The target is the growth hormone-releasing hormone receptor from Eupercaria: MFCLHIRGVLLTLSLTATALSRLHPECEMLFQLEQEERSCLRLIEEQSNGSAEGCRPFWEAVVCWPRADVGETVHRPCPAFFSPFKNSTGSVSRNCTSAGWSRTSPPYHIACSVD

The starting antibody Fv, with heavy (HC) and light (LC) chains each numbered sequentially: VH: QVQLPESGPRLVKPSETLSLTCSVSGESELVLLDYFTWIRQHPGKGLEWIGNIFSSGRIYYSPSLKTRLTISIDTSKNQFYLRLNSATAADTAVYYCARRKMILELESREVRIKVVWGQGTTVTVSS VL: DIVMTQSPLSLPVTPGEPASISCRSSQSLTVSKRYTMLDWYLQKPGQSPQLLIYLASKRASGVPDRFSGSGSGTYFTLKISRVEAEDVGVYYCMQNFQTRVTFGQGTKVEIK

Here is the predicted structure of the unmutated complex.
Amino acid sequence: MFCLHIRGVLLTLSLTATALSRLHPECEMLFQLEQEERSCLRLIEEQSNGSAEGCRPFWEAVVCWPRADVGETVHRPCPAFFSPFKNSTGSVSRNCTSAGWSRTSPPYHIACSVD
Amino acid sequence: QVQLPESGPRLVKPSETLSLTCSVSGESELVLLDYFTWIRQHPGKGLEWIGNIFSSGRIYYSPSLKTRLTISIDTSKNQFYLRLNSATAADTAVYYCARRKMILELESREVRIKVVWGQGTTVTVSS
Amino acid sequence: DIVMTQSPLSLPVTPGEPASISCRSSQSLTVSKRYTMLDWYLQKPGQSPQLLIYLASKRASGVPDRFSGSGSGTYFTLKISRVEAEDVGVYYCMQNFQTRVTFGQGTKVEIK
């Protein structure tokens, strides 16, 4: 929580930009990655109410995939919390088939590439 | 062992500007953060961090050097630069560049750190 | 500033024996239960530094498993289970919890 608390508490005092910029970007990245994963795990728990139909929700690396019905195509934008993706318009998609989720289209490194 | 060659003048006169360049080879992988760090080591002393420049353009300077220090990047040439103005004898050191990446492995979901160091360039500031 | 303090500053060792280096930070380096922003570096004589351990306990690629890191909060330990002649050099801990990166003073490991 330490990284995000410093960023989130710039409110009532004129705390300087120095306080906001003091956390190393690696620290912020790891905290944001954990927060995204945690949010997804809660969604997985909420959506796993015993239905065997369709494709199950899951967390993969940097993207949270929700439950979907067979025949559905799900699109997810490149995660904004990655600095390389902050202005990206890229997205990844998966098809839910009777055999389960397809692979992403396009692959993450193509859809969400920095360069 | 991949190396990042540093280049620039090894002898600098007092009050002149110390300028170093670090050249980078490109690789492709899923990278969360990619940045250069500059570090120096005075004769017989430990490591001292100078500054970081991220691929996003964000730059962080050591407070003790911030008023004289410029770090920049030319992404078209894959080159990172260090400039330290108004050099004094106290700036005599070996200067290293290093590239640091934070990588996410998709299969294992593990965060990995990779660091590639330059060989170091000895810079002497004397009259 | 986060001050990093290493102990000992000089460590004579006999090959085949274990070695231990400690590092203490003036404030916590903990991000979360999984992540602590602490590196260990080795600088062999005449060489650039090399990363040994990151996130307090993870070995960098190519680092032998005789090297291990542990600790959290403000106290950290690098251990070498059996020192080899190639392990001589100066070991540094480093924090990157804050944007201003700082190193410990270094621990010089020498064959006795």

All structures and effects on binding described here come from computation, not experiment.

Problem: What does LC Y35F do to the starting design, our initial reference?

Solution: Predicted binding is unchanged, so the reference stays. Either ring rests against target L30 and E34, suggesting that the hydroxyl adds little.

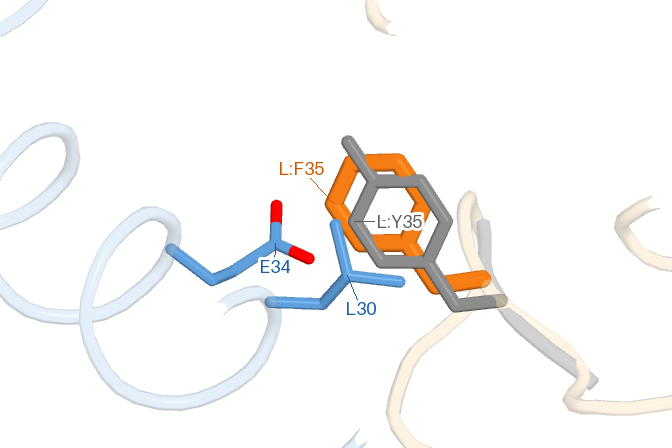
LC Y35F beside target L30 and E34, with the old side chain gray, the new one orange and target residues blue. Dashes in these pictures mark polar contacts in a single prediction; the discussion ignores those that don't recur across predictions.

Problem: How does HC Y60V/LC V31S compare with the reference?

Solution: It ranks lower. HC V60 loses the tyrosine's contact with target P25. LC V31 packed against target C3, C27 and F31, whereas the small, polar serine only grazes C27. LC R34 also loses its salt bridge to target E34. Either mutation could be responsible.

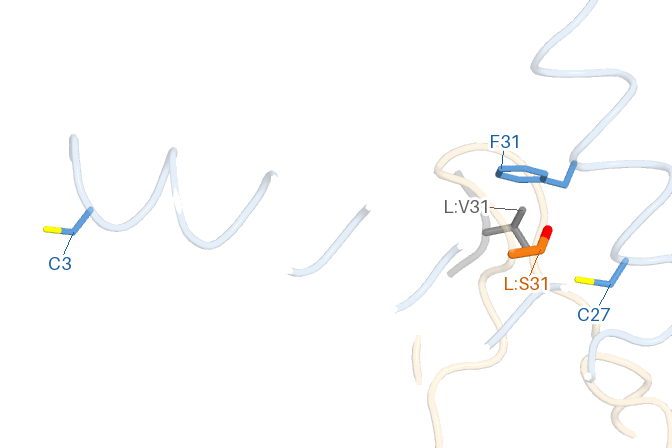
LC V31S with target C3, C27 and F31.

Problem: What follows from HC Y35S/LC N96S?

Solution: The modelled interface holds level, and neither mutation is kept. Both original residues hydrogen-bond to target E26, and neither serine does. LC S96 still touches target H24, which HC F54 now also reaches, perhaps compensating.

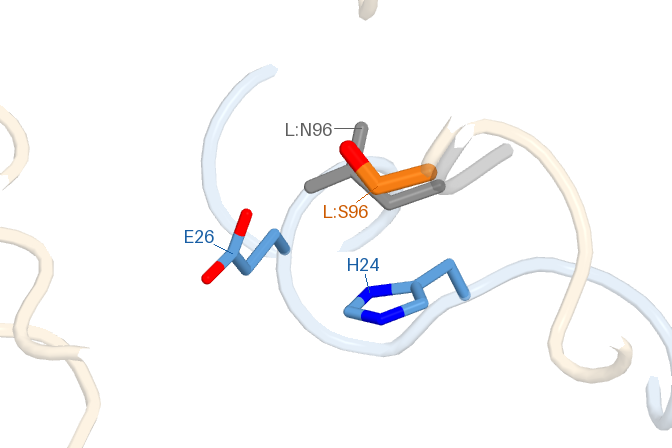
LC N96S with target H24 and E26.

Problem: What is the effect of HC L33Y/Y60F?

Solution: Predicted binding stays about the same. HC Y33 retains the leucine's contacts with target P25, E26 and M29 and adds P84, while HC F60 still covers P25. Both rings seem tolerated, but neither is adopted.

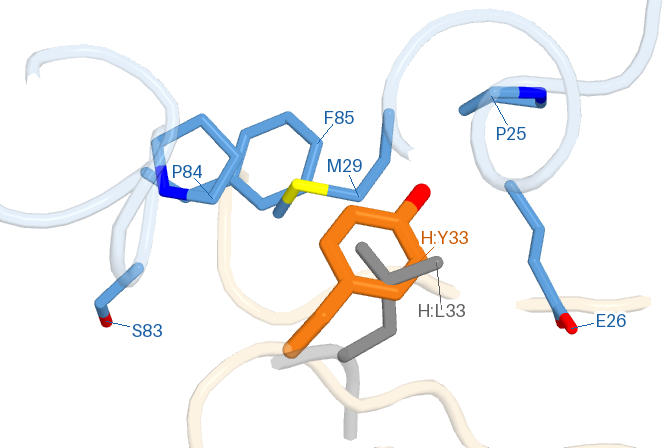
HC L33Y with target P25, E26, M29 and S83 to F85.

Problem: How does HC L32Y/LC R34I fare?

Solution: It ranks alongside the reference, which stands. HC Y32 keeps target M29 and F82 and adds hydrogen bonds to the M29 backbone and, through its own backbone, to S83. LC I34 touches target E34 but cannot form arginine's salt bridges to E34 and E37. Gain and loss may cancel.

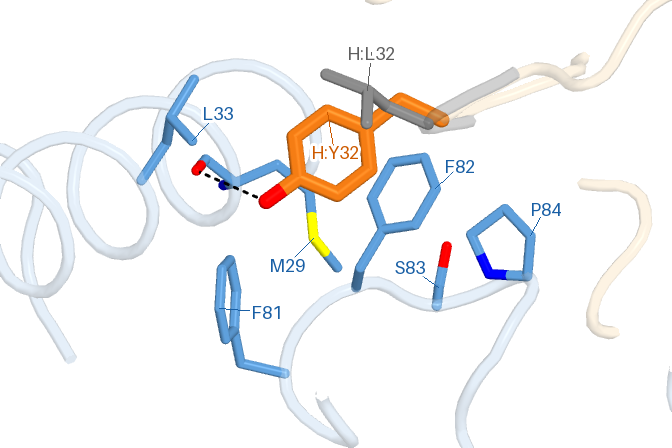
HC L32Y with target M29, L33 and F81 to P84.

Problem: What happens with HC L104Y/L106F in CDR-H3?

Solution: The modelled interface improves, making this the new reference. HC L104 touched only target A61; the tyrosine packs against target L33 and F82 and hydrogen-bonds to W59. HC F106 keeps target A61 and trades Y108 for F82. CDR-H1 also gains contacts with target F81, S83 and F85. The larger rings probably fill this hydrophobic patch better, though their separate contributions are unknown.

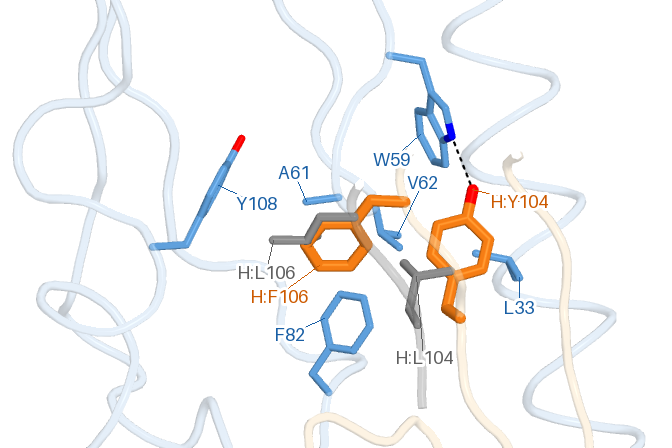
HC L104Y/L106F with target L33, W59, A61, V62, F82 and Y108.

Problem: What does HC Y35R/LC S28R do?

Solution: It is predicted to impair binding severely and is dropped. HC Y35 lay against target H24 and E26, hydrogen-bonding to the latter, while LC S28 had no stable contact. The mutant cannot be placed reliably on the target, so contacts cannot explain the loss.

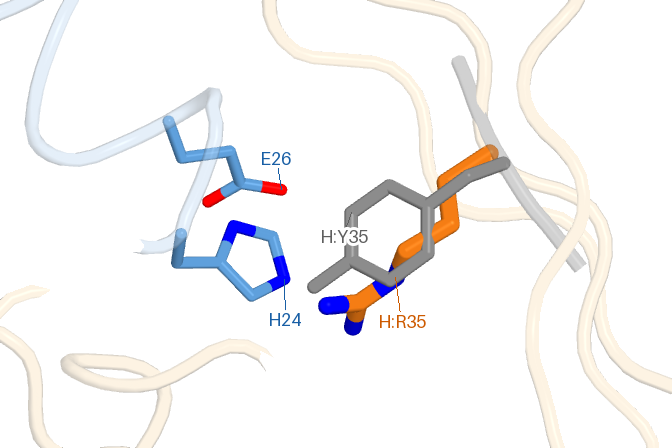
HC Y35R with target H24 and E26.

Problem: How does HC L32K/F54I compare?

Solution: Predicted binding is essentially unchanged, and the reference remains. The charged HC K32 gives up leucine's packing against target M29, F81 and F82 and just brushes P84. HC I54 keeps target P25 but loses H24. New contacts, from HC V31 to target F82 and HC Y35 to target H24, may offset this.

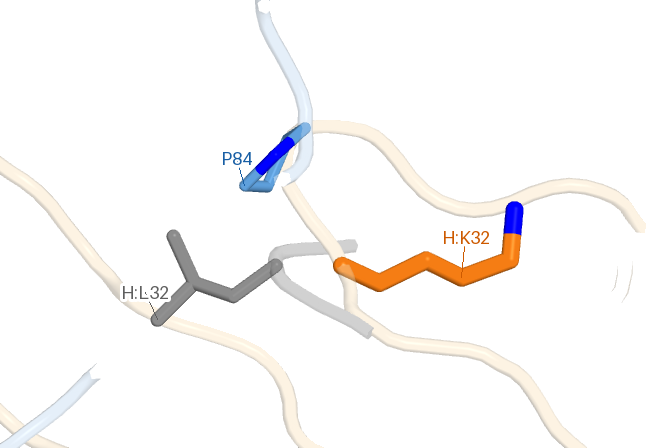
HC L32K near target P84, with the old binder overlaid on the new pose.

Problem: What comes of LC Y35P?

Solution: The modelled interface deteriorates, so the mutation is discarded. Proline loses the tyrosine's contacts with target L30 and E34, the binder shifts, and CDR-H1 contacts with target M29, S83 and F85 disappear. Since phenylalanine was tolerated, the likely cause is the missing aromatic ring or proline's constraint on the loop.

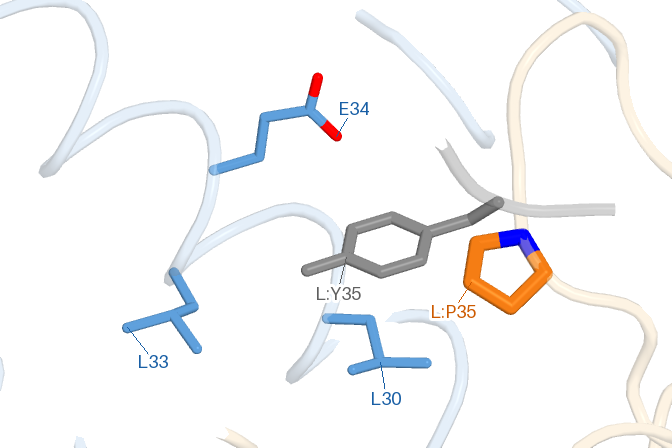
LC Y35P with target L30, L33 and E34.

Problem: What comes of HC L32P?

Solution: Predicted binding is improved, and this design becomes the reference. Proline keeps target M29 and F82, exchanges F81 for P84, and takes over from HC V31 in bonding to S83 through its backbone. HC Y104 gains a hydrogen bond to the target A61 backbone, and HC F106 reaches target V62. Tyrosine made similar local contacts without a net gain, albeit alongside another mutation, so proline's advantage may lie in stiffening CDR-H1 in a suitable shape.

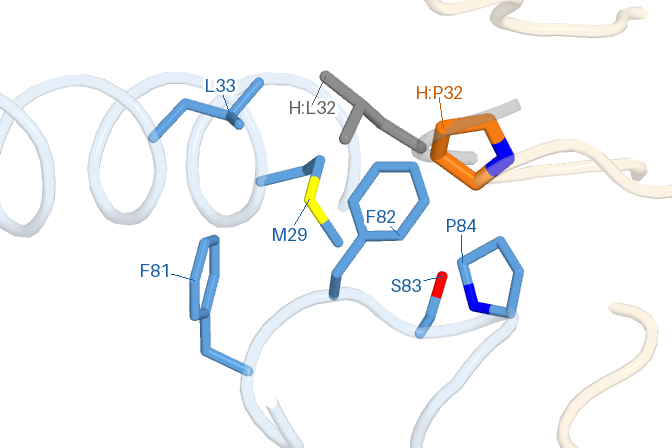
HC L32P with target M29, L33 and F81 to P84.

Problem: How does HC Y35V/LC S28Y perform?

Solution: It ranks lower and is set aside. HC V35 loses the tyrosine's packing and hydrogen bonds with target H24 and E26, while LC Y28 gains a contact with target R7. HC R100 and M102 also stop packing against target E26. That wider loosening may matter more than the tyrosine itself, since serine at HC 35 was tolerated; LC S28Y could also contribute.

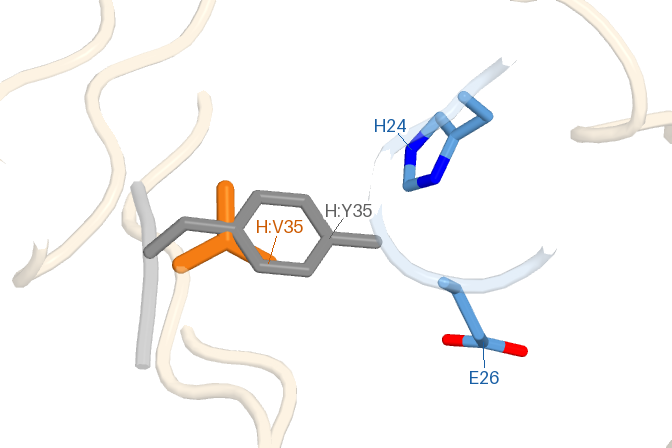
HC Y35V with target H24 and E26.

Problem: What is the effect of HC E29H/R58S?

Solution: The ranking hardly moves, and the reference is retained. HC position 29 has no lasting target contact with either side chain. HC S58 loses arginine's packing on target P25 and its salt bridge to E28, which therefore seem dispensable.

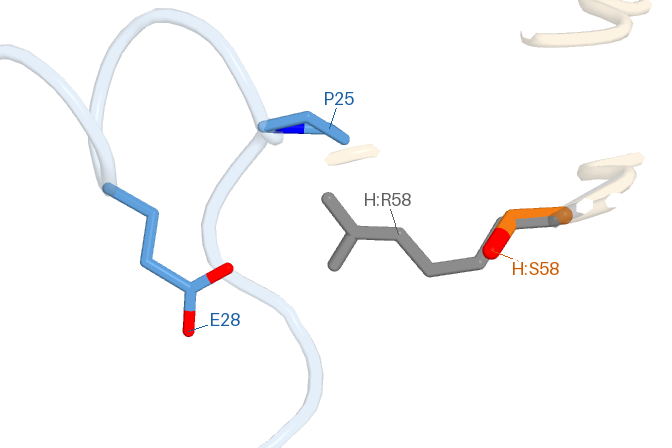
HC R58S with target P25 and E28.

Problem: What happens with HC F54Y/LC Y35W?

Solution: Predicted binding is unchanged, so neither mutation is carried forward. HC Y54 keeps target H24 and P25 and adds a hydrogen bond to H24. LC W35 keeps target L30 but loses E34, and LC S32 loses its hydrogen bond to that glutamate. These changes may balance.

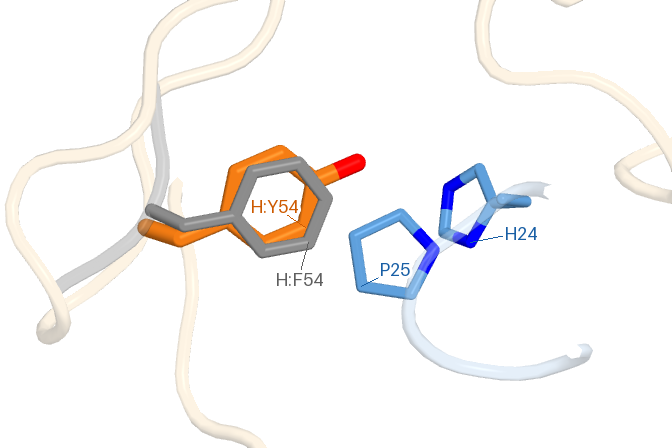
HC F54Y with target H24 and P25.

Problem: How does HC Y60K fare?

Solution: The modelled interface is no better or worse, leaving the reference in place. Lysine loses the ring's contact with target P25, and the HC R58 salt bridge to target E28 lapses. This contact seems to matter little, hinting that LC V31S drove the loss when paired with HC Y60V.

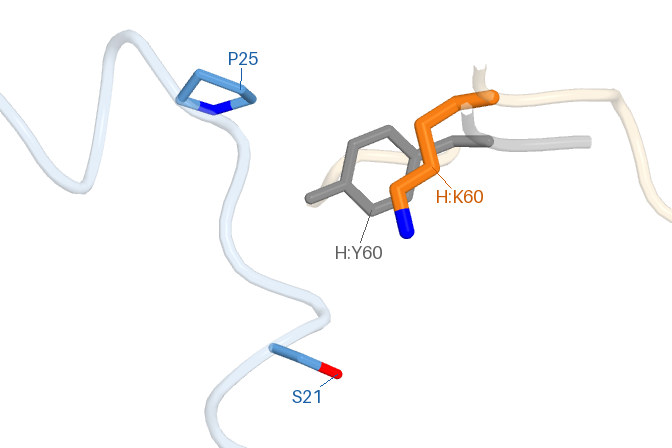
HC Y60K with target S21 and P25.

Problem: What does LC R34Y do?

Solution: Predicted binding is reduced, and arginine stays. It forms salt bridges with target E34 and E37, whereas the neutral tyrosine scarcely reaches E34, and LC Y35 loses contact with that residue too. Positive charge likely suits this acidic stretch of helix; the earlier isoleucine's cost may have been masked by HC L32Y.

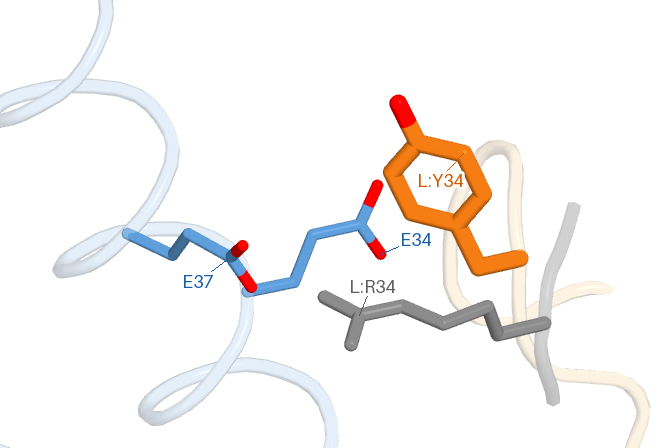
LC R34Y with target E34 and E37.

Problem: How does HC Y104L/F106L compare?

Solution: Restoring the leucines is predicted to impair binding, so the rings remain. HC L104 keeps target L33 and F82 but loses V62 and A61, including the hydrogen bond. HC L106 gains a backbone bond to target A61 but loses F85 and Y108. The aromatic pair's broader coverage appears valuable with HC P32 present too.

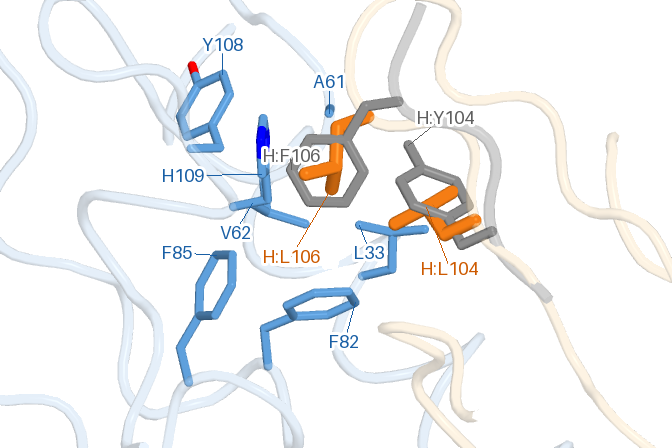
HC Y104L/F106L with target L33, A61, V62, F82, F85, Y108 and H109.

Problem: What follows from HC L33E/LC S32T?

Solution: The modelled interface deteriorates sharply. HC E33 abandons the leucine's contacts with target P25 and E26 for P84, and HC P32 loses target F82 and S83. LC T32 touches target E34 but lacks serine's hydrogen bond. Repulsion between HC E33 and target E26 is plausible, though neither mutation is tested alone.

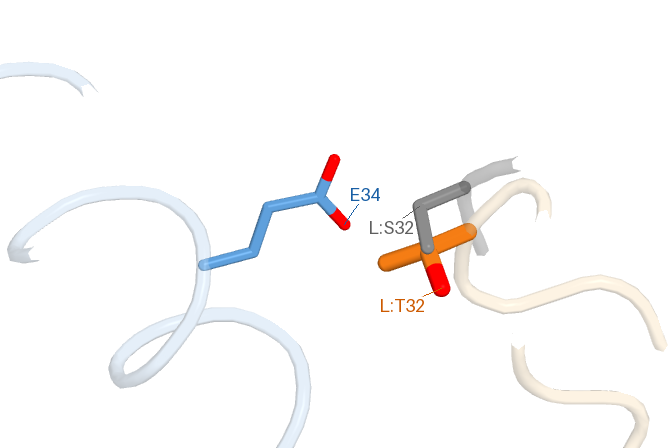
LC S32T with target E34.

The best design overall is HC L32P/L104Y/L106F, which ranks far above the start and has a moderately confident predicted interface: VH: QVQLPESGPRLVKPSETLSLTCSVSGESELVPLDYFTWIRQHPGKGLEWIGNIFSSGRIYYSPSLKTRLTISIDTSKNQFYLRLNSATAADTAVYYCARRKMIYEFESREVRIKVVWGQGTTVTVSS VL: DIVMTQSPLSLPVTPGEPASISCRSSQSLTVSKRYTMLDWYLQKPGQSPQLLIYLASKRASGVPDRFSGSGSGTYFTLKISRVEAEDVGVYYCMQNFQTRVTFGQGTKVEIK

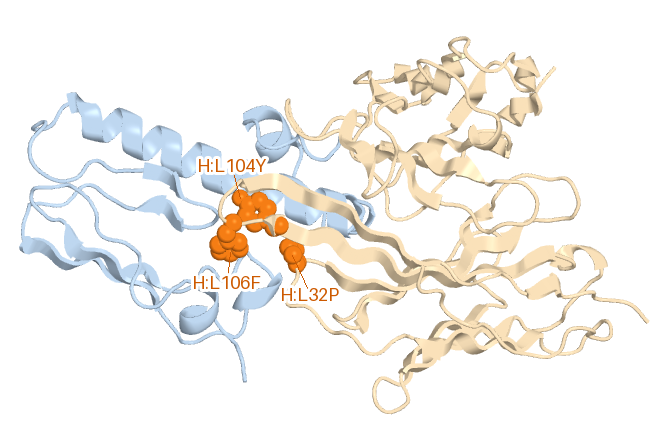
The final complex, with the target pale blue, the binder pale orange and side chains that differ from the start as orange spheres.

The predictions favor aromatic residues at HC 104 and 106, covering the target's hydrophobic L33, A61, V62, F82, F85 and Y108, and proline at HC 32 against target M29 and F82 to P84. They also favor arginine at LC 34 facing target E34 and E37, an aromatic ring at LC 35 over target L30, and, less certainly, uncharged packing residues at HC 33 and LC 31. The best design surrounds target H24 and E26 with HC Y35, HC R100 and LC N96, although some of these hydrogen bonds appear expendable. HC 29, 58 and 60 are permissive.

The predictions argue against proline at LC 35, tyrosine at LC 34 and leucines at both HC 104 and 106. Glutamate at HC 33 and arginine or valine at HC 35 are also suspect, though each was tested only with a second mutation.